Designing a nanobody against a NIPSNAP family protein

A loop glutamate stands out at this site on a NIPSNAP family protein from a Eubacteriaceae bacterium, an acidic side chain amid several basic ones. All structures here are modelled, and each replacement's effect is deduced from the computed quality of the interface, not measured.

Target sequence: MVYEMRIYHIAAGKRKELENRFQNVTFSLLEKHGIEVCDYWLDEEGKTLCYICRFGDSAMRNGQWEAFKTDPEWKAAKAKSEEKGALVDKIESYVVMRPDYIRPLWKE

Starting nanobody: DVQLVESGGGLVQPGGSLRLSCAASESISGIKRLAWYRQGPGEQRELVAVIILTGTAFYADSVKGRFTISRDNAKNMVYLLMSNLRPEDTAVYYCNRRFDLPWGQGTQVTVSS

Co-folded model of the target and the binder:
């Protein structure tokens, strides 16, 4: 299993628009391309959005993200939601692994 | 909820082939993501293949070129055709939509000379 932590730095005043795009479009399109979202968080100030997704390996990750990024449905939704400016200033991405000595300790 | 039941496992020699089946309790025609996972002895469960609505498939490098995932929406079936099997393919194989959904019993594949 390969995990990816994605950190979105939300543009000023764009929190609701970004959350609406995730809720109404992005999660559905991630699923359309077989990308599994593990969990999703917003910081208390609403300036940063983070989620973790997982893949079988790096080859699956690369193929699935390429399919997502080139999807005309995604391109259209991004363009429409950003007509009045970008929703995100920066996206950080870290490909991460779960160390052998760590298991998830929380239940949802 | 859709229940998924795995079958078709068995004992096979290295280099052999096997087809696993996954029967769904409900229509899969609207299910966007279906996947095969496996868990070897003493190992964590790993994702080996994903198929999406369009029939496009994604594979882990460890199985790419040897395994083929397919779906038959008319029969509510998902398949994993495994070719050129190796001892390291020995595992319990599971079919699921998502990792965090309930798991079936799986089907045992043993590759041994």
């Amino acid at each position: 299993m390969v995990y990816e932590m994605r950190i979105y730095h939300i543009a000023a005043g764009k929190r609701k628009e970004l959350e609406n795009r995730f809720q109404n479009v992005t999660f559905s399109l991630l699923e359309k391309h077989g990308i599994e979202v593990c969990d999703y968080w917003l910081d208390e100030e609403g300036k940063t959005l983070c989620y973790i997704c997982r893949f079988g390996d790096s080859a699956m990750r690369n193929g699935q993200w390429e399919a997502f990024k080139t999807d005309p449905e995604w391109k259209a939704a991004k363009a429409k939601s950003e007509e009045k400016g970008a929703l995100v200033d920066k996206i950080e991405s870290y490909v991460v692994m779960r160390p052998d000595y760590i298991r998830p300790l929380w239940k949802e | 909820d859709v229940q998924l039941v795995e079958s078709g496992g068995g004992l096979v020699q290295p280099g052999g082939s096997l087809r696993l089946s996954c029967a769904a309790s409900e229509s899969i025609s609207g299910i966007k993501r279906l996947a095969w996972y496996r868990q070897g002895p003493g190992e964590q469960r790993e994702l080996v293949a994903v198929i999406i609505l369009t029939g496009t498939a994604f594979y882990a490098d460890s199985v790419k070129g040897r395994f083929t995932i397919s779906r038959d929406n008319a029969k509510n079936m998902v398949y994993l055709l495994m070719s050129n099997l190796r001892p390291e393919d020995t595992a319990v194989y599971y079919c699921n939509r998502r990792f965090d959904l309930p798991w079936g019993q799986g089907t045992q594949v043993t590759v041994s000379s």

Numbering is sequential along each chain, not by an antibody scheme. Initially, the binder's CDR1 meets target Ser28, Glu31, Lys32, Gly34 and Glu36, while CDR3 reaches Met1, Glu36 and Arg54. CDR2 and the framework flank target Met60. Each step alters the baseline, the best design so far.

Step 1. What does T54D do in CDR2? Prediction: The calculation favors it. Neither the binder's threonine nor the new aspartate steadily touches the target, so contacts do not explain the gain. T54D enters the baseline.

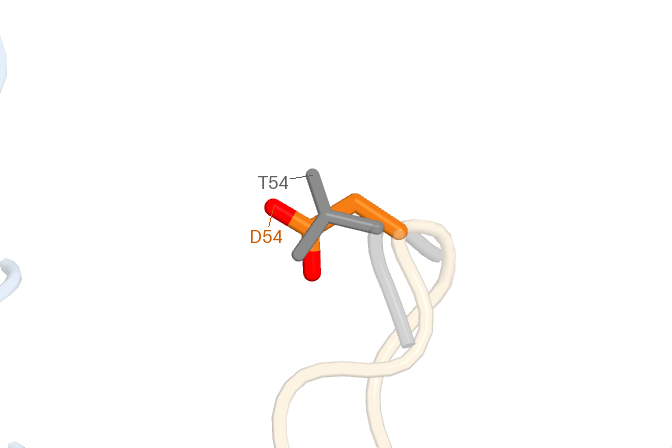
T54D, with no target residue near enough to draw; close-ups show old side chains gray, new ones orange and target residues blue. The close-ups each come from a single predicted structure, whose polar contacts are dashed; the text follows the consensus of the predictions, so the two can differ.

Step 2. How does F99T fare in CDR3? Prediction: It underperforms in silico. Binder Phe99 packs against target Met1 and Arg54, and its backbone hydrogen-bonds to Glu36. Threonine keeps that bond and adds others to Glu36 and Arg54, while binder Lys32 gains a salt bridge to target Glu31. Losing the Met1 packing may outweigh these additions.

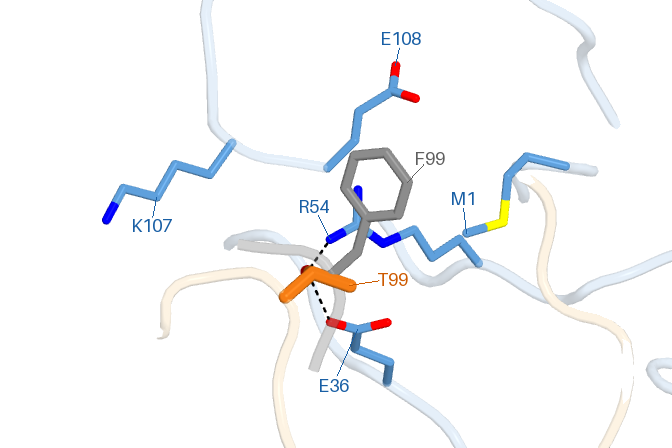
F99T with target Met1, Glu36, Arg54, Lys107 and Glu108.

Step 3. What follows from F58L in CDR2? Prediction: Binding is predicted to be greatly impaired. Binder Phe58 lies against target Gly63 and Gln64, whereas the leucine variant has no reliable placement. Glycine leaves a helix surface exposed, which a flat ring probably covers best.

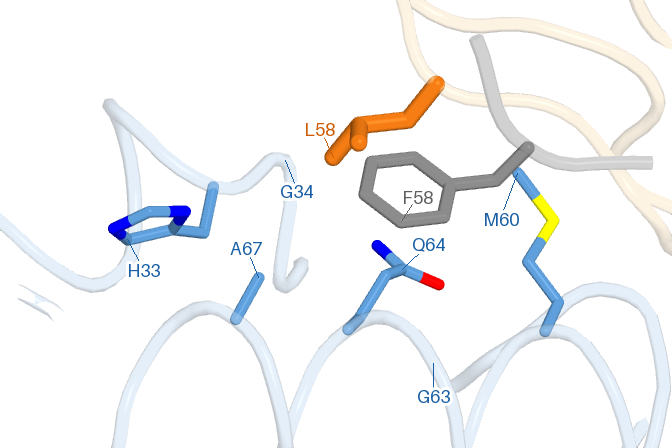
F58L with target Met60, Gly63, Gln64 and Ala67.

Step 4. What about I52T in CDR2 with F99R? Prediction: The pair is strongly disfavored by the calculation. Binder Ile52 rests on target Lys32 and His33, and Phe99 on Met1 and Arg54, but the variant docks only uncertainly. Arginine might be repelled by target Arg54, though this step cannot separate the replacements.

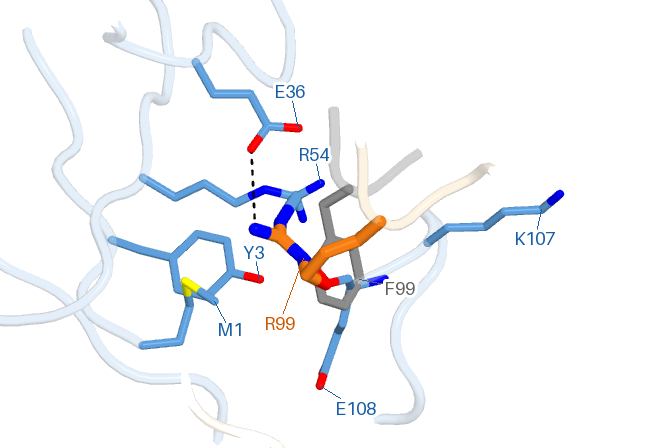
F99R with target Met1, Glu36, Arg54 and Lys107.

Step 5. How do R33G in CDR1 and Y59V in CDR2 perform? Prediction: They underperform badly in silico, with no dependable pose. Binder Arg33 forms a salt bridge with target Glu36 and a hydrogen bond to the Gly34 backbone, both beyond glycine's reach. Binder Tyr59 only grazes target Asp57 and Met60, making the lost arginine the likelier, though unproven, cause.

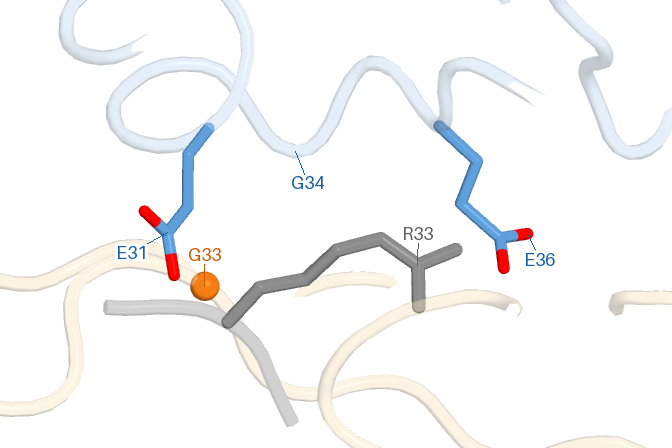
R33G with target Glu31, Gly34 and Glu36.

Step 6. What comes of Y59M with P102Y in CDR3? Prediction: The calculation disfavors them. Binder Met59 just brushes target Met60, and position 102 makes no steady contact either way. Binder Phe99 gains a backbone hydrogen bond to target Arg54, so the contacts leave the decline unexplained.

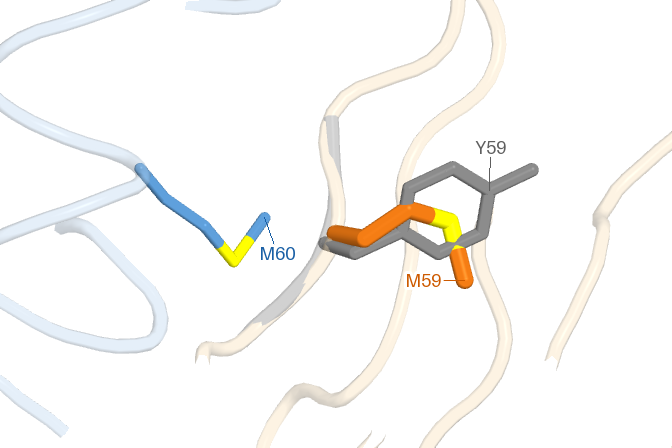
Y59M with target Met60.

Step 7. What does D100Q do in CDR3? Prediction: It is predicted to impair binding. Binder Asp100 sits near the like-charged target Glu36. Glutamine removes that pairing and skims target Cys38, while binder Phe99 gains packing on target Glu108. Relieving an apparent repulsion brings no net benefit, for reasons the contacts do not reveal.

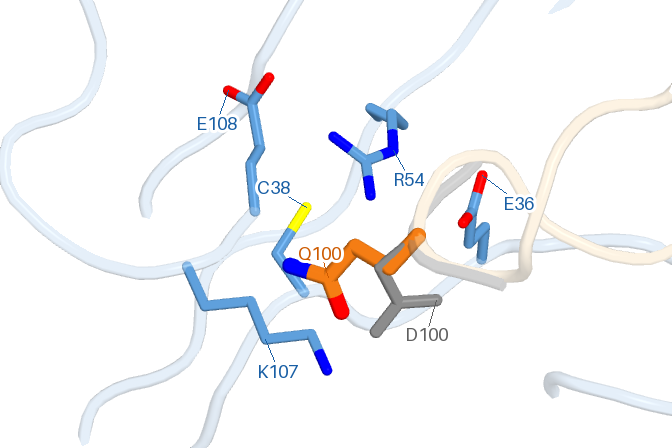
D100Q with target Glu36, Cys38, Arg54, Lys107 and Glu108.

Step 8. How does Y59R fare alongside R98N in CDR3? Prediction: The combination underperforms in silico. Binder position 59 stays marginal, and Asn98 packs on target Glu36 as arginine does, but without a complementary charge. Binder Phe99 trades target Met1 for Glu36, Cys38 and Lys107. Either loss could matter.

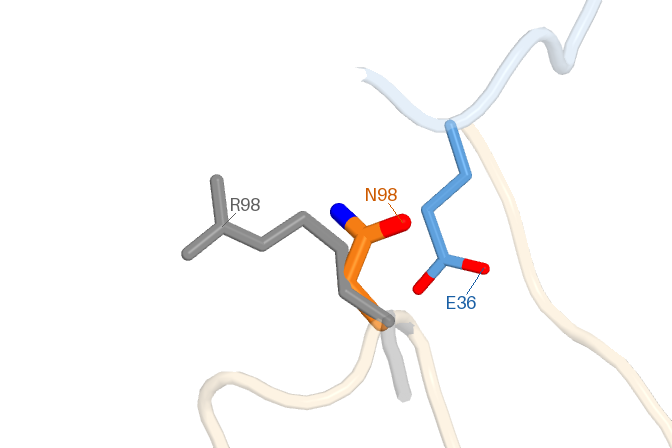
R98N with target Glu36.

Step 9. What is the effect of I52R? Prediction: It is heavily disfavored by the calculation. Isoleucine's packing on target Lys32 and His33 gives way to an uncertain pose. Arginine may be too long here, and its charge is a poor partner for lysine.

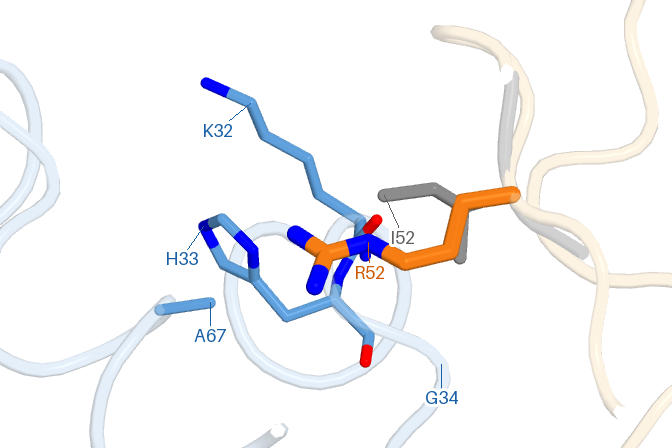
I52R laid onto the earlier design's pose, with target Lys32, His33, Gly34 and Ala67.

Step 10. And D100L? Prediction: It is predicted to impair binding severely. The binder loses its negative charge near target Glu36, yet finds no trustworthy pose. A hydrophobic side chain plausibly suits this highly charged patch poorly.

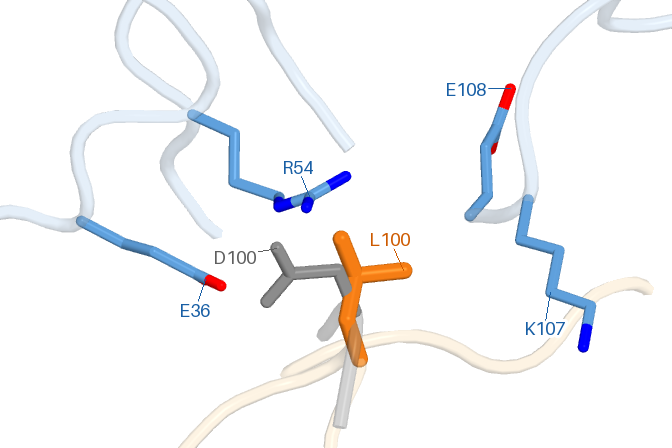
D100L with target Glu36, Arg54, Lys107 and Glu108.

Step 11. What happens with I52M and D100Y? Prediction: Together they underperform sharply in silico, and the docking is unresolved. A longer side chain replaces the one against target Lys32 and His33, and a large ring replaces the aspartate near target Glu36. Either may crowd the interface.

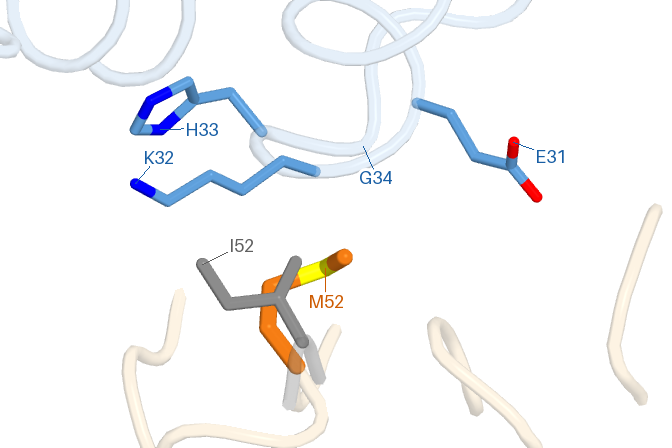
I52M with target Glu31, Lys32, His33 and Gly34.

Step 12. How does I52W compare? Prediction: The calculation strongly disfavors it. The binder adopts a different pose, with Trp52 against target Ala76 and Lys80 instead of Lys32 and His33. This suggests that the original spot cannot house so much bulk.

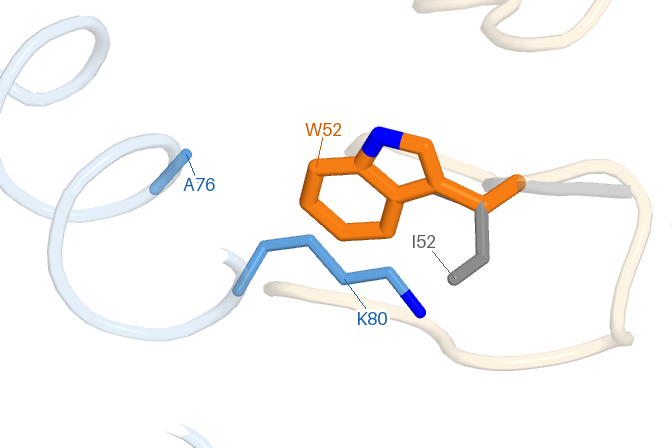
I52W with target Ala76 and Lys80, the old binder laid onto the new pose.

Step 13. What does I52T do alone? Prediction: It is predicted to improve binding and joins the baseline. Binder Thr52 keeps the packing on target His33 and releases Lys32. A compact, polar side chain apparently suits this spot. The result also implicates F99R in step 4.

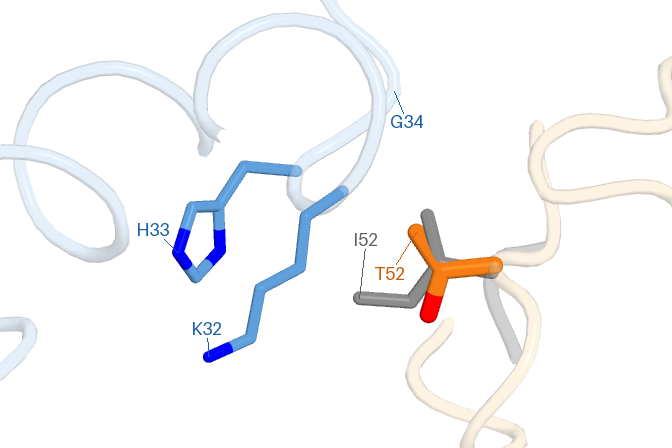
I52T with target Lys32, His33 and Gly34.

Step 14. What about Y59I with D100E? Prediction: They underperform by a wide margin in silico, leaving no credible pose. The binder exchanges a tyrosine that skirts target Asp57 and Met60, and lengthens the acid near target Glu36. That could bring like charges closer, but neither replacement is isolated.

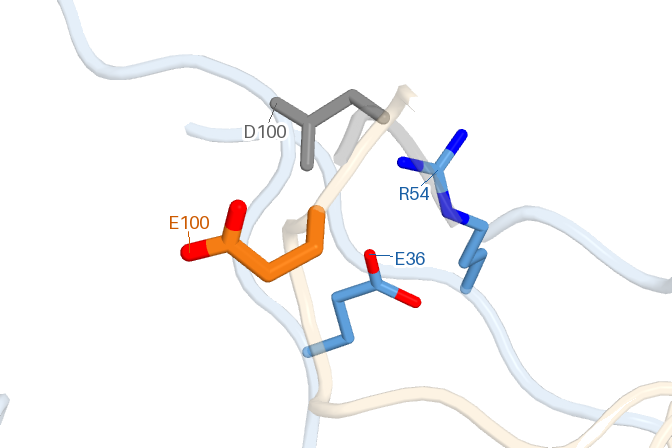
D100E laid onto the earlier design's pose, with target Glu36 and Arg54.

Step 15. How do R98K and F99T fare together? Prediction: They outperform the baseline in silico, and both are kept. Binder Lys98, like arginine, only brushes target Glu36. Thr99 packs on target Met1, Arg54 and Glu108, adding a hydrogen bond to Glu36 beside the backbone one. Binder Arg33 and Asp100 gain packing on target Glu36 and Lys107, respectively. Retaining Met1 may explain the contrast with step 2, but R98K and the inherited I52T both differ, so credit cannot be assigned.

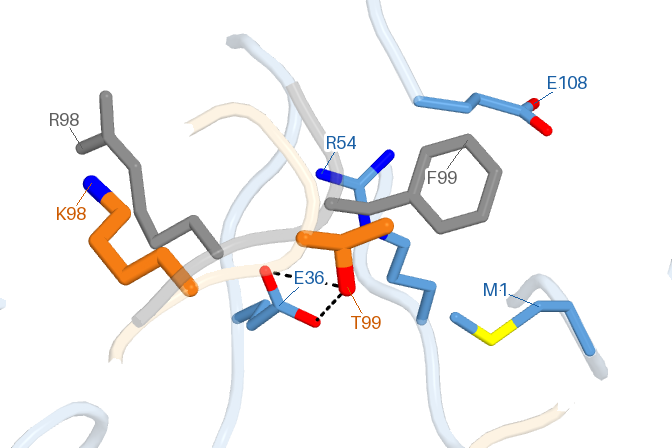
R98K and F99T with target Met1, Glu36, Arg54 and Glu108.

Step 16. What follows from D100S? Prediction: It is disfavored by the calculation. Binder Asp100 lies against target Lys107, whereas serine only skims Glu36, Arg54 and Glu108. Binder Arg33 also loses its packing on target Glu36. Aspartate's nearby basic residues may compensate for its acidic neighbor.

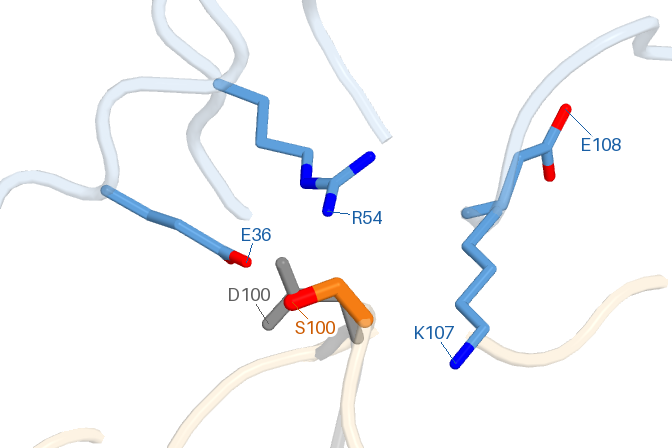
D100S with target Glu36, Arg54, Lys107 and Glu108.

Step 17. What does K98V do? Prediction: It is predicted to impair binding. Valine packs on target Glu36, which lysine scarcely reaches, and binder Phe58 gains contact with target Met60. As with asparagine in step 8, positive charge near Glu36 may be worth more than packing.

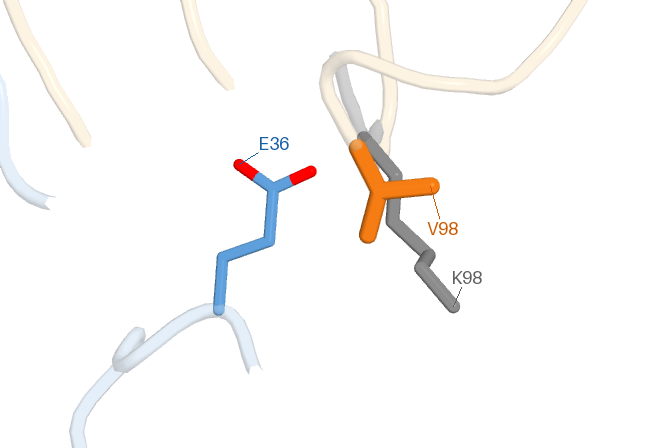
K98V with target Glu36.

Step 18. How does F58N perform? Prediction: It underperforms drastically in silico. With the ring against target Gly63 and Gln64 gone, the binder has no convincing pose. Asparagine, like leucine, presumably cannot supply that broad, flat surface.

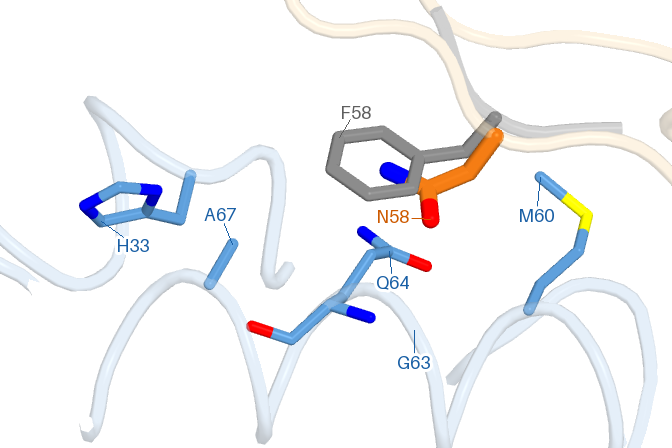
F58N with target Met60, Gly63, Gln64 and Ala67.

The best design comes from step 15 and carries I52T, T54D, R98K and F99T. The calculation favors it greatly over the start, with moderate confidence in the modelled interface.

Final nanobody: DVQLVESGGGLVQPGGSLRLSCAASESISGIKRLAWYRQGPGEQRELVAVITLDGTAFYADSVKGRFTISRDNAKNMVYLLMSNLRPEDTAVYYCNRKTDLPWGQGTQVTVSS

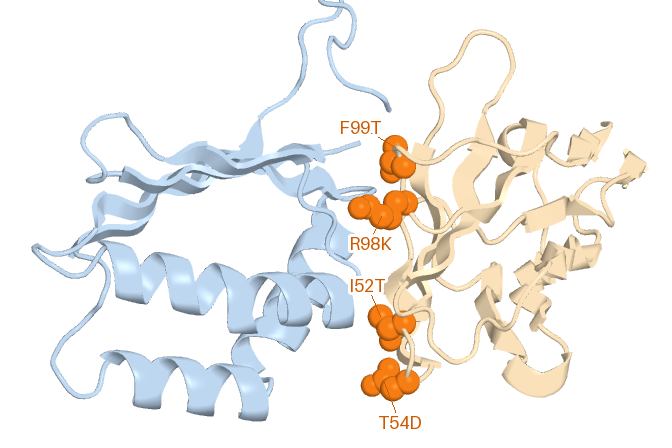
The final complex, target pale blue and binder pale orange, with side chains that differ from the start as orange spheres.

For this target, the predictions favor a binder that surrounds Glu36: Arg33 supplies a salt bridge, position 98 a positive charge, and Thr99, in the final setting, hydrogen bonds while still reaching target Met1. They favor aromatic Phe58 over target Gly63 and Gln64, compact Thr52 against target His33, and Asp100 beside target Lys107. Binder Asp54 is preferred without any steady contact. Binder Lys32, Tyr37, Leu47, Val50 and Asp61 also contribute contacts, but their alternatives are untested.

The predictions argue against long or bulky side chains at binder position 52, smaller nonaromatic ones at 58, uncharged ones at 98 and probably arginine at 99. They also discourage removing Asp100 merely because it lies near a like charge. Replacing Arg33 or Tyr59 looks risky, though neither is tested alone.